# Editing a nanobody against a cytochrome c oxidase copper chaperone

The target is the cytochrome c oxidase copper chaperone from Mesangiospermae: MGNAASVTSDAPDSAEEAGQAPAADTKPKKKICCACPDTKKLRDECIVQHGEDACGKWIEAHRQCLRAEGFKV

The starting nanobody, numbered sequentially along its chain, is: EVQLVESGGGLVQPGGSLTLSCAASGFTISYRLMAWYRQAPGKKRELVAGITDGGSTSYMDSVKGRFTISRDNAKNSVYLQMNSLRAEDTAVYYCAAVLDYEDGLEFYWGQGTLVTVSS

Folding the sequences together gives this model.
Amino acid sequence: MGNAASVTSDAPDSAEEAGQAPAADTKPKKKICCACPDTKKLRDECIVQHGEDACGKWIEAHRQCLRAEGFKV
Amino acid sequence: EVQLVESGGGLVQPGGSLTLSCAASGFTISYRLMAWYRQAPGKKRELVAGITDGGSTSYMDSVKGRFTISRDNAKNSVYLQMNSLRAEDTAVYYCAAVLDYEDGLEFYWGQGTLVTVSS
Repeated sequence: MGNAASVTSDAPDSAEEAGQAPAADTKPKKKICCACPDTKKLRDECIVQHGEDACGKWIEAHRQCLRAEGFKV
Repeated sequence: EVQLVESGGGLVQPGGSLTLSCAASGFTISYRLMAWYRQAPGKKRELVAGITDGGSTSYMDSVKGRFTISRDNAKNSVYLQMNSLRAEDTAVYYCAAVLDYEDGLEFYWGQGTLVTVSS
């Protein structure tokens, strides 16, 4: 199951499924790609400047915000 | 299917210019970190330039002032303007998109476009 080309997780459906689970019949307010814009911005700016391996603090901060929004991360 | 297709590579003399294009399909780039990487023979793939969804850009030191990354969300495309090319810029250039999934970040890569800078 092609979860990710680079991460070998299950499938894109898993990410979409998780992003929609908290509101099964309600339009999601945000998809996982778009939730928590402040932490996403900081994470992405770190990644583009320093590479993913150097940005664990920002990656974890974004994951914590996503958990608060109801995503299973 | 998520795809990134690079084009615009070729043979150019030192001091010359090229514009690389990256057309995305199967997803929209509007919210995503996009980047150009390159890999020369026998070397590790390295980040050349990146651009966030908010338009913030970053460049490796050796290309600052010579390369410009840009995005056109309406055309779902990313560009790399390369000026003042040098022999050390010879590499296969890859477009990359960073997508968020619940089990982590995923990098999607194009197949690459070859840039050769040689007299």

All structures and effects on binding described here are computed predictions, and none has been measured.

## 1. Arginine 32 to serine

Changing arginine 32 to serine in the binder's CDR1 is predicted to leave binding about the same. Neither version settles into a reliable position on the target, so there are no contacts to compare, and the starting sequence remains the working design.

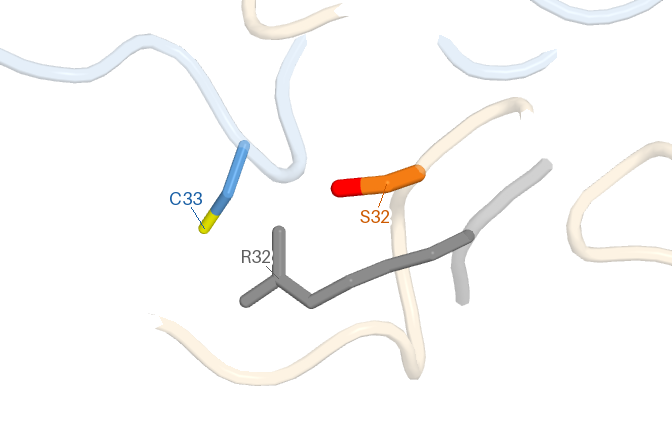
Arginine 32 to serine with target Cys33, showing the old side chain in gray, the new one in orange and the target in blue. Throughout, dashed lines are the polar contacts of just the one model drawn; a bond that most other predictions lack is treated as absent in the text.

## 2. Glutamate 102 to glycine

In CDR3, glutamate 102 to glycine makes no appreciable difference to predicted binding. The binder's placement is uncertain with or without the acidic side chain, and the edit is dropped.

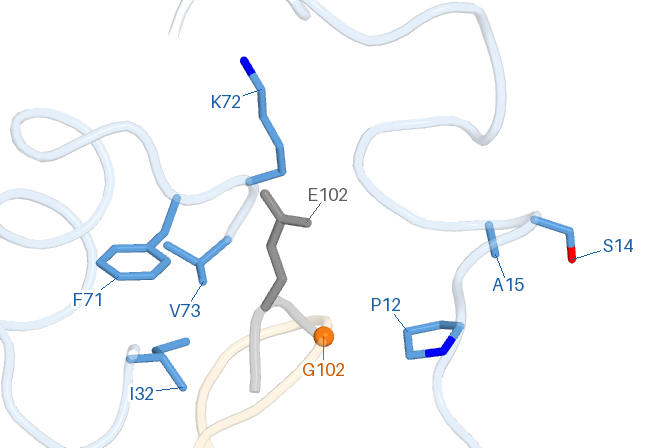
Glutamate 102 to glycine, with target residues including Ile32, Phe71, Lys72 and Val73.

## 3. Serine 58 to glycine

Serine 58 to glycine, in CDR2, is predicted to improve binding and enters the working design. The binder now adopts a credible pose, with Gly58 just grazing target Val48 and Gln49. Such faint contact explains little, but removing the side chain or freeing the backbone may let CDR2 settle against this target helix.

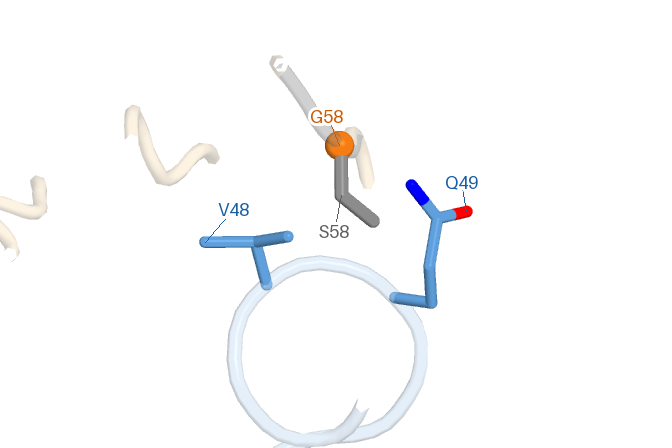
Serine 58 to glycine beside target Val48 and Gln49, with the old binder overlaid on the new pose.

## 4. Tyrosine 31 to aspartate

Predicted binding hardly changes when CDR1 receives the edit tyrosine 31 to aspartate. The hydrogen bond to target Lys40 survives, as suits a bond made by the binder's backbone. Asp31 also rests against target Cys33, while the binder's framework Leu47 loses its contact with target Val48. The working design keeps Tyr31.

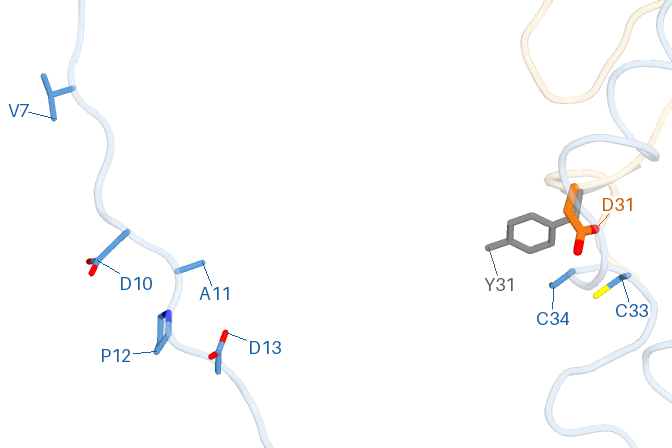
Tyrosine 31 to aspartate, with target residues including Asp10, Asp13, Cys33 and Cys34.

## 5. Glutamate 102 to aspartate and leucine 105 to tyrosine

Together, the CDR3 edits glutamate 102 to aspartate and leucine 105 to tyrosine are predicted to improve binding, and both are carried forward. Where Glu102 lies against target Lys72, Asp102 forms backbone-to-backbone hydrogen bonds with target Lys72 and Val73. Leu105 only brushes target Arg43, whereas Tyr105 sits against target Glu52 and Ile59 and hydrogen-bonds to Glu52, which loses its bond to binder Tyr37.

Tyrosine offers both a broad ring and a hydroxyl, a plausible match for a patch that is part hydrophobic and part acidic. This trial cannot, however, divide the credit between the edits.

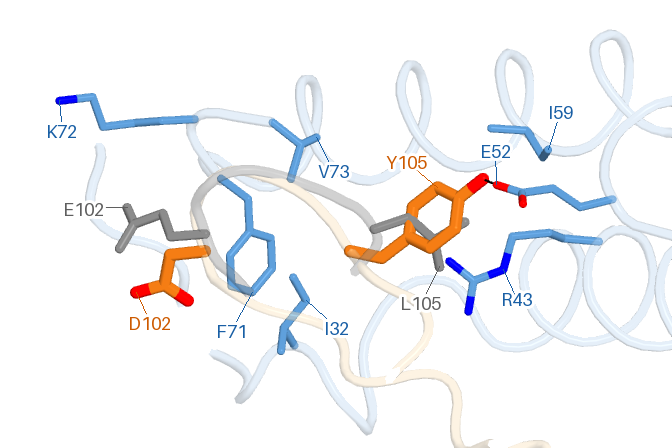
Glutamate 102 to aspartate and leucine 105 to tyrosine, with target residues including Arg43, Glu52, Ile59, Lys72 and Val73.

## 6. Serine 56 to threonine

Serine 56 to threonine in CDR2 is predicted to be roughly neutral. Both residues hydrogen-bond to target Glu45, and the bulkier threonine adds packing against it, but binder Thr57 loses its backbone hydrogen bond to target Gln49. Gain and loss may cancel, and Ser56 stays.

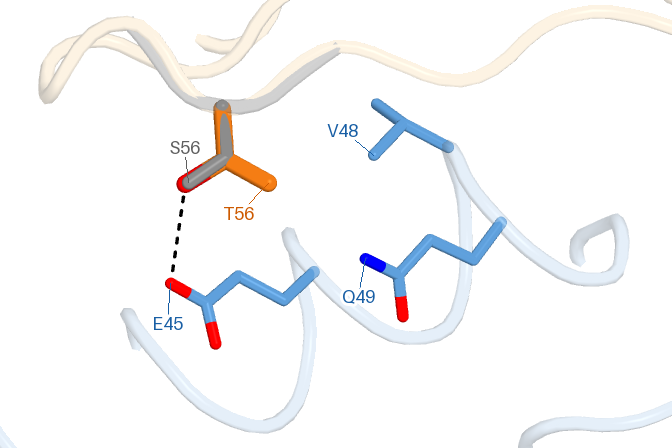
Serine 56 to threonine near target Glu45, Val48 and Gln49, with the old binder overlaid on the new pose.

## 7. Tyrosine 59 to leucine and aspartate 103 to isoleucine

Combining tyrosine 59 to leucine in CDR2 with aspartate 103 to isoleucine in CDR3 is predicted to impair binding. Both positions are peripheral: residue 59 skims target Val48 before and after, and residue 103 goes from light contact with target Lys72 and Val73 to Val73 alone. The cost may be indirect, since binder Tyr105 stops packing against target Glu52. Neither edit can be blamed individually, and neither is kept.

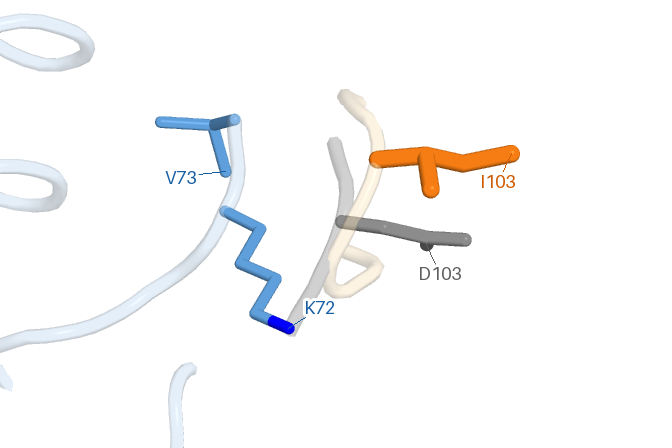
Aspartate 103 to isoleucine near target Lys72 and Val73, with the old binder overlaid on the new pose.

## 8. Aspartate 102 to serine

The edit aspartate 102 to serine is predicted to impair binding and is set aside. Serine preserves the backbone pairing with target Val73 but not with Lys72, and a new contact between binder Tyr31 and target Cys34 does not make up the difference. Because the lost bond involves only backbone atoms, aspartate may act by shaping CDR3 or by suiting its charge to the nearby target lysines.

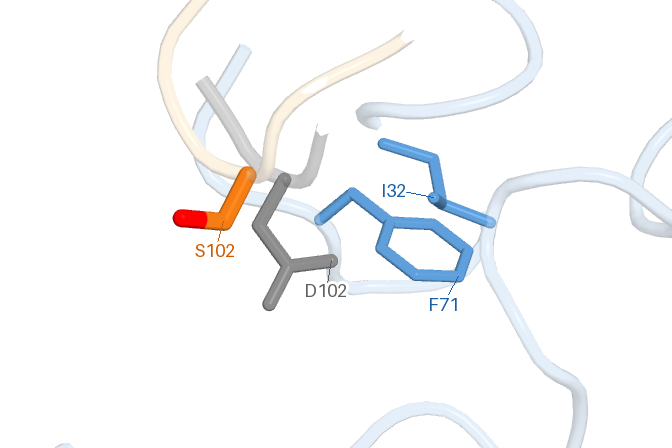
Aspartate 102 to serine, with target Ile32 and Phe71.

## 9. Aspartates 100 and 102 to glutamine

Changing both aspartate 100 and aspartate 102 to glutamine in CDR3 is predicted to impair binding. Gln100 still lies against target Ile32, but the salt bridge to target Arg43 becomes a hydrogen bond from an uncharged residue. Gln102 gives up the backbone pairing and only brushes target Thr8, Lys72 and Val73. The binder also moves, its Tyr31 gaining packing with target Cys34 and its Tyr105 losing packing with target Glu52. Lost charge is a plausible cause, although the edits are not separated, and both aspartates stay.

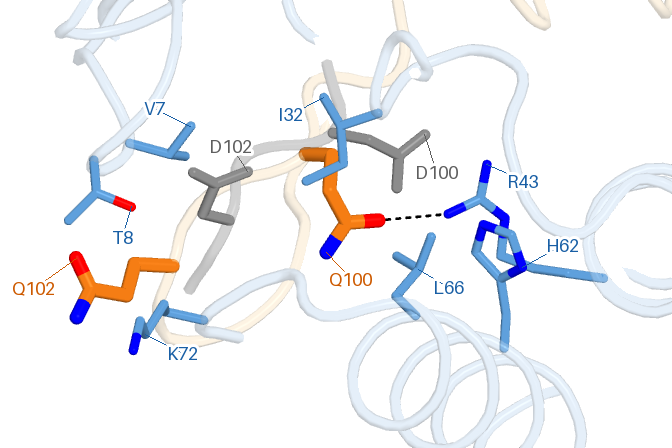
Aspartates 100 and 102 to glutamine, with target residues including Thr8, Ile32, Arg43 and Lys72, and the old binder overlaid on the new pose.

## 10. Aspartate 102 to leucine

Impaired binding is predicted for aspartate 102 to leucine. Leucine finds hydrophobic partners in target Val7 and Phe71, but the backbone bonds to the target's C-terminus disappear. As the binder repositions, its Thr52 and Asp100 lose their packing against target Glu45 and Ile32, respectively. The new hydrophobic contacts seem not to repay this wider disturbance, so Asp102 remains.

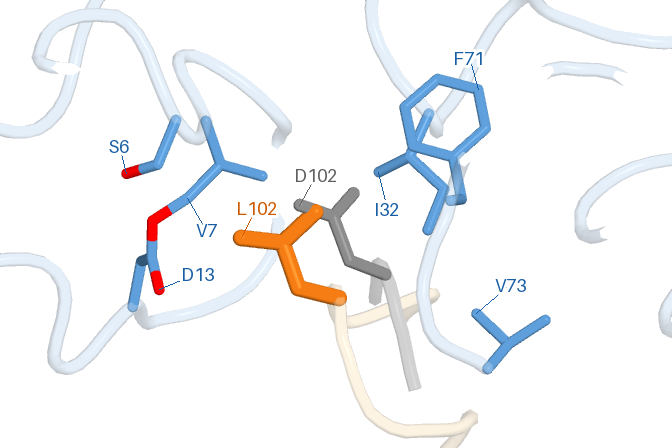
Aspartate 102 to leucine, with target residues including Val7, Ile32, Phe71 and Val73, and the old binder overlaid on the new pose.

## 11. Threonine 57 to serine

In CDR2, threonine 57 to serine is predicted to impair binding and is discarded. The backbone hydrogen bond to target Gln49 persists, so the direct contact does not explain the result. The binder does sit differently, which suggests that threonine's branched side chain may help hold the local backbone in shape.

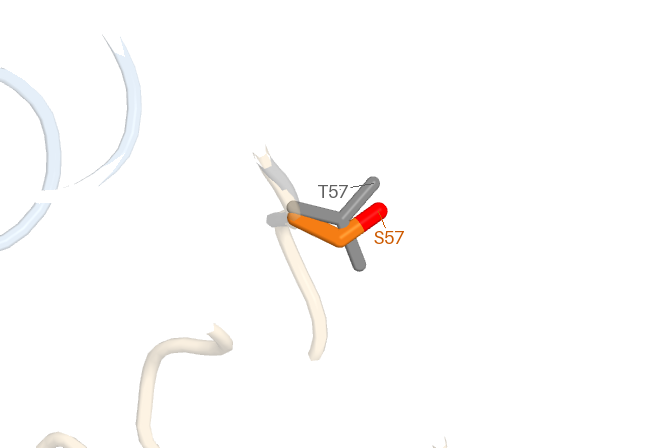
Threonine 57 to serine, with the old binder overlaid on the new pose and no target residue close enough to draw.

## 12. Tyrosine 31 to isoleucine

Tyrosine 31 to isoleucine leaves predicted binding essentially where it is. Although the pose changes, isoleucine reproduces both the packing against target Cys33 and the backbone hydrogen bond to target Lys40. An aromatic ring appears unnecessary for these contacts, but with nothing gained the working design retains Tyr31.

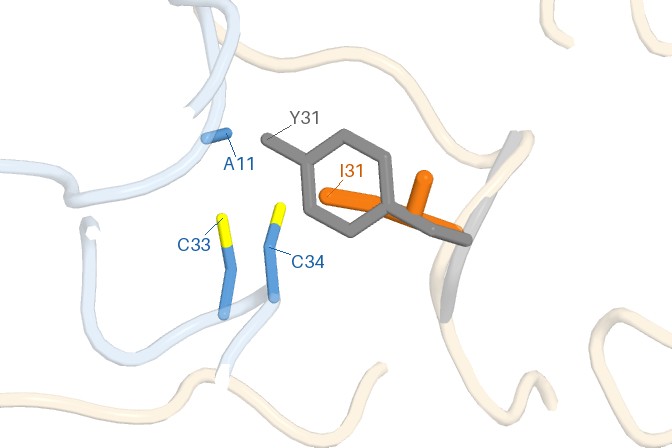
Tyrosine 31 to isoleucine near target Ala11, Cys33 and Cys34, with the old binder overlaid on the new pose.

## 13. Phenylalanine 107 to lysine

The CDR3 edit phenylalanine 107 to lysine is predicted to impair binding. A salt bridge to target Glu52 replaces packing against the same residue, and the binder shifts. Its Tyr31 gains contact with target Cys34, but its Thr52 comes away from target Glu45 and its Asp102 loses the backbone bond to target Val73. Charged groups must shed water to pair, so the bridge may yield too little to cover these losses. Phe107 stays.

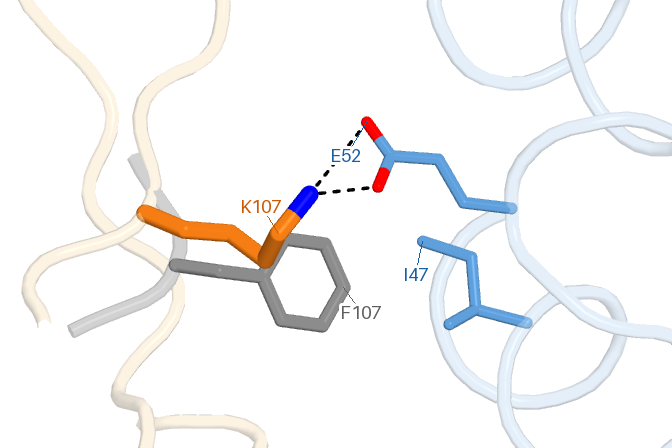
Phenylalanine 107 to lysine, with target Ile47 and Glu52.

## 14. Arginine 32 to serine

Made on the present working design, arginine 32 to serine is predicted to improve binding greatly, and it is adopted. Neither side chain holds a lasting contact with the target, so the effect appears indirect. Binder Gly26 gains a backbone hydrogen bond to target Lys31, binder Tyr31 meets target Cys34, and binder Asp100 pairs its backbone with that of target Ile32. Binder Asp102 meanwhile releases its backbone bond to target Val73.

Removing a long, positive side chain may let the target's lysine-rich loop draw closer. The same edit makes no difference in trial 1, so its value seems to depend on the edits adopted since.

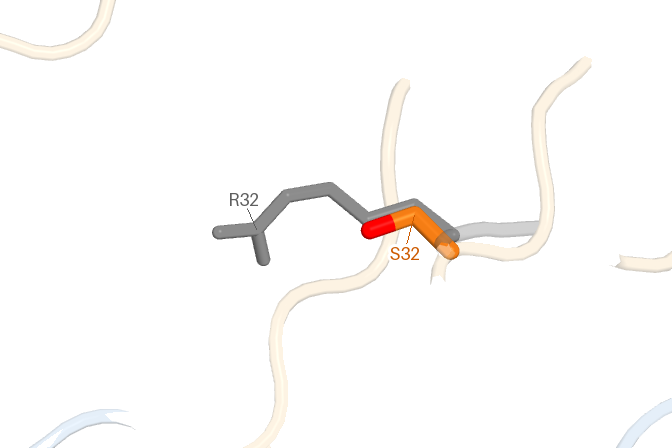
Arginine 32 to serine, with no target residue close enough to draw.

## 15. Tyrosine 105 to histidine

Tyrosine 105 to histidine is predicted to impair binding severely. Histidine keeps the hydrogen bond to target Glu52 and the contact with target Ile59, but no longer packs against Glu52. Binder Gly26 and Asp100 lose their backbone bonds to target Lys31 and Ile32, and binder Tyr101 leaves target Lys29, while binder Asp102 regains its bond to target Val73. The larger ring may therefore support the arrangement of the wider interface, and Tyr105 is retained.

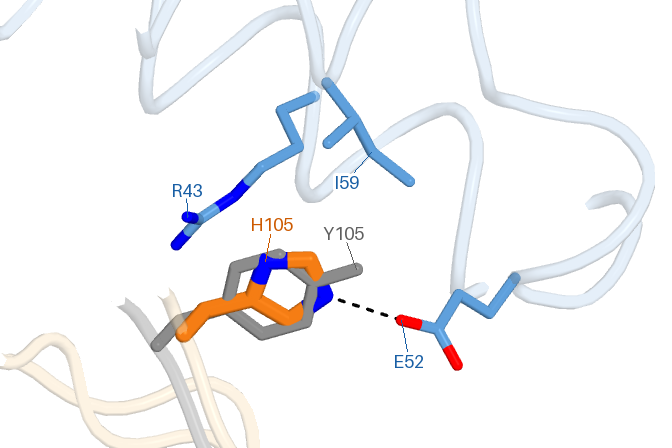
Tyrosine 105 to histidine, with target Arg43, Glu52 and Ile59.

## 16. Phenylalanine 107 to tyrosine

No real change in binding is predicted for phenylalanine 107 to tyrosine. Either ring rests against target Glu52, and the added hydroxyl finds no new partner on the target. The working design keeps Phe107.

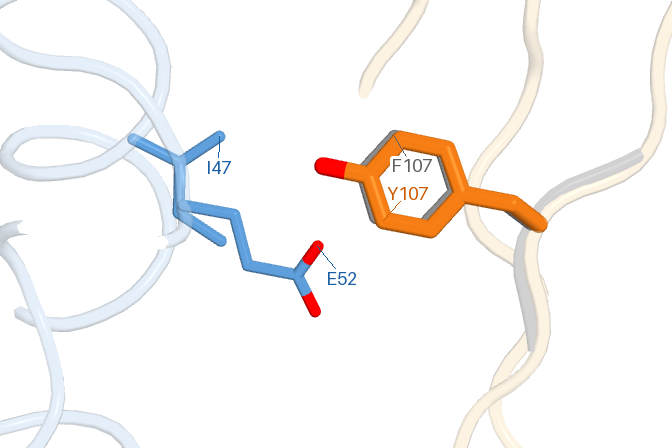
Phenylalanine 107 to tyrosine near target Ile47 and Glu52, with the old binder overlaid on the new pose.

## 17. Threonine 57 to valine

With threonine 57 to valine, predicted binding holds about level, and the edit is not taken up. The backbone hydrogen bond to target Gln49 is again preserved. Valine shares threonine's branching and serine its hydroxyl, so shape may matter more than polarity here, although trial 11 starts from an earlier working design.

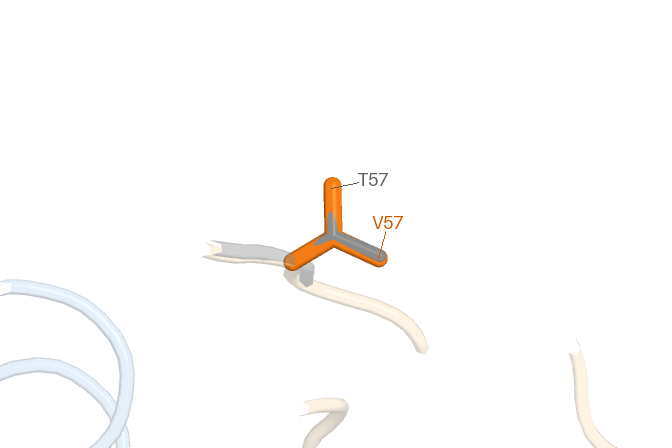
Threonine 57 to valine, with the old binder overlaid on the new pose and no target residue close enough to draw.

## 18. Leucine 99 to valine and tyrosine 105 to leucine

The paired CDR3 edits leucine 99 to valine and tyrosine 105 to leucine are predicted to impair binding greatly, and both are rejected. Residue 99 makes only glancing contact with target Lys31 either way. Leu105 abandons target Glu52 and Ile59 and merely brushes Arg43. Binder Tyr37 recovers its hydrogen bond to Glu52, while binder Ser56 loses its bond to target Glu45. Trial 15 makes the missing tyrosine the likelier cause, though valine may contribute.

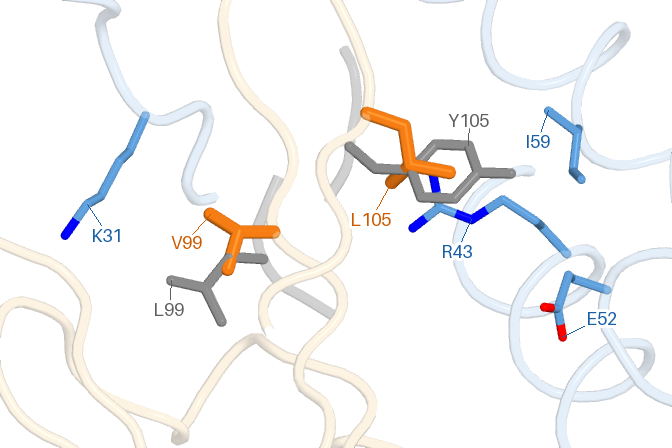
Leucine 99 to valine and tyrosine 105 to leucine, with target Lys31, Arg43, Glu52 and Ile59.

## The final design and what the target favors

The best design overall is that of trial 14: EVQLVESGGGLVQPGGSLTLSCAASGFTISYSLMAWYRQAPGKKRELVAGITDGGSTGYMDSVKGRFTISRDNAKNSVYLQMNSLRAEDTAVYYCAAVLDYDDGYEFYWGQGTLVTVSS

It carries arginine 32 to serine, serine 58 to glycine, glutamate 102 to aspartate and leucine 105 to tyrosine. It is predicted to bind far better than the starting nanobody, and its interface is modelled with confidence.

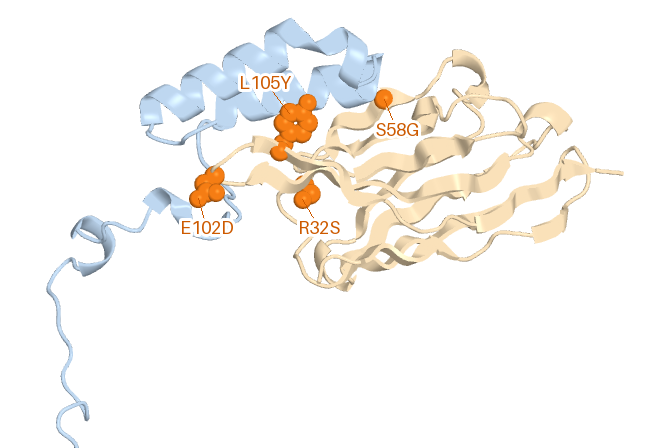
The whole final complex, with the target in pale blue, the binder in pale orange and the side chains that differ from the start as orange spheres.

Along the target's helices, the predictions favor packing combined with polar contacts. Binder Leu33, Leu47 and Thr52 gather around target Val48, and binder Asp53 forms a salt bridge with target Lys40 despite lying near the like-charged Asp44, although no trial edits these positions. Binder position 56 bonds to target Glu45 as either serine or threonine. Around target Glu52, the preference is for tyrosine at binder position 105 and an aromatic ring at 107.

At the target's lysine-rich loop, the predictions favor backbone pairing and an acidic CDR3. Binder Asp100 pairs with target Ile32 while bridging to Arg43, and binder Asp102 now bonds to the backbone of target Lys30. Binder Tyr101 lies along the loop, Gly26 bonds to target Lys31, and Glu106 bridges to target Lys29. Small binder residues at 32 and 58 and a branched one at 57 appear to help indirectly, while position 31 tolerates quite different side chains.

The predictions disfavor histidine or leucine at binder position 105, serine or leucine at 102, glutamine at both 100 and 102, serine at 57, and lysine at 107, even where such an edit offers an attractive new contact.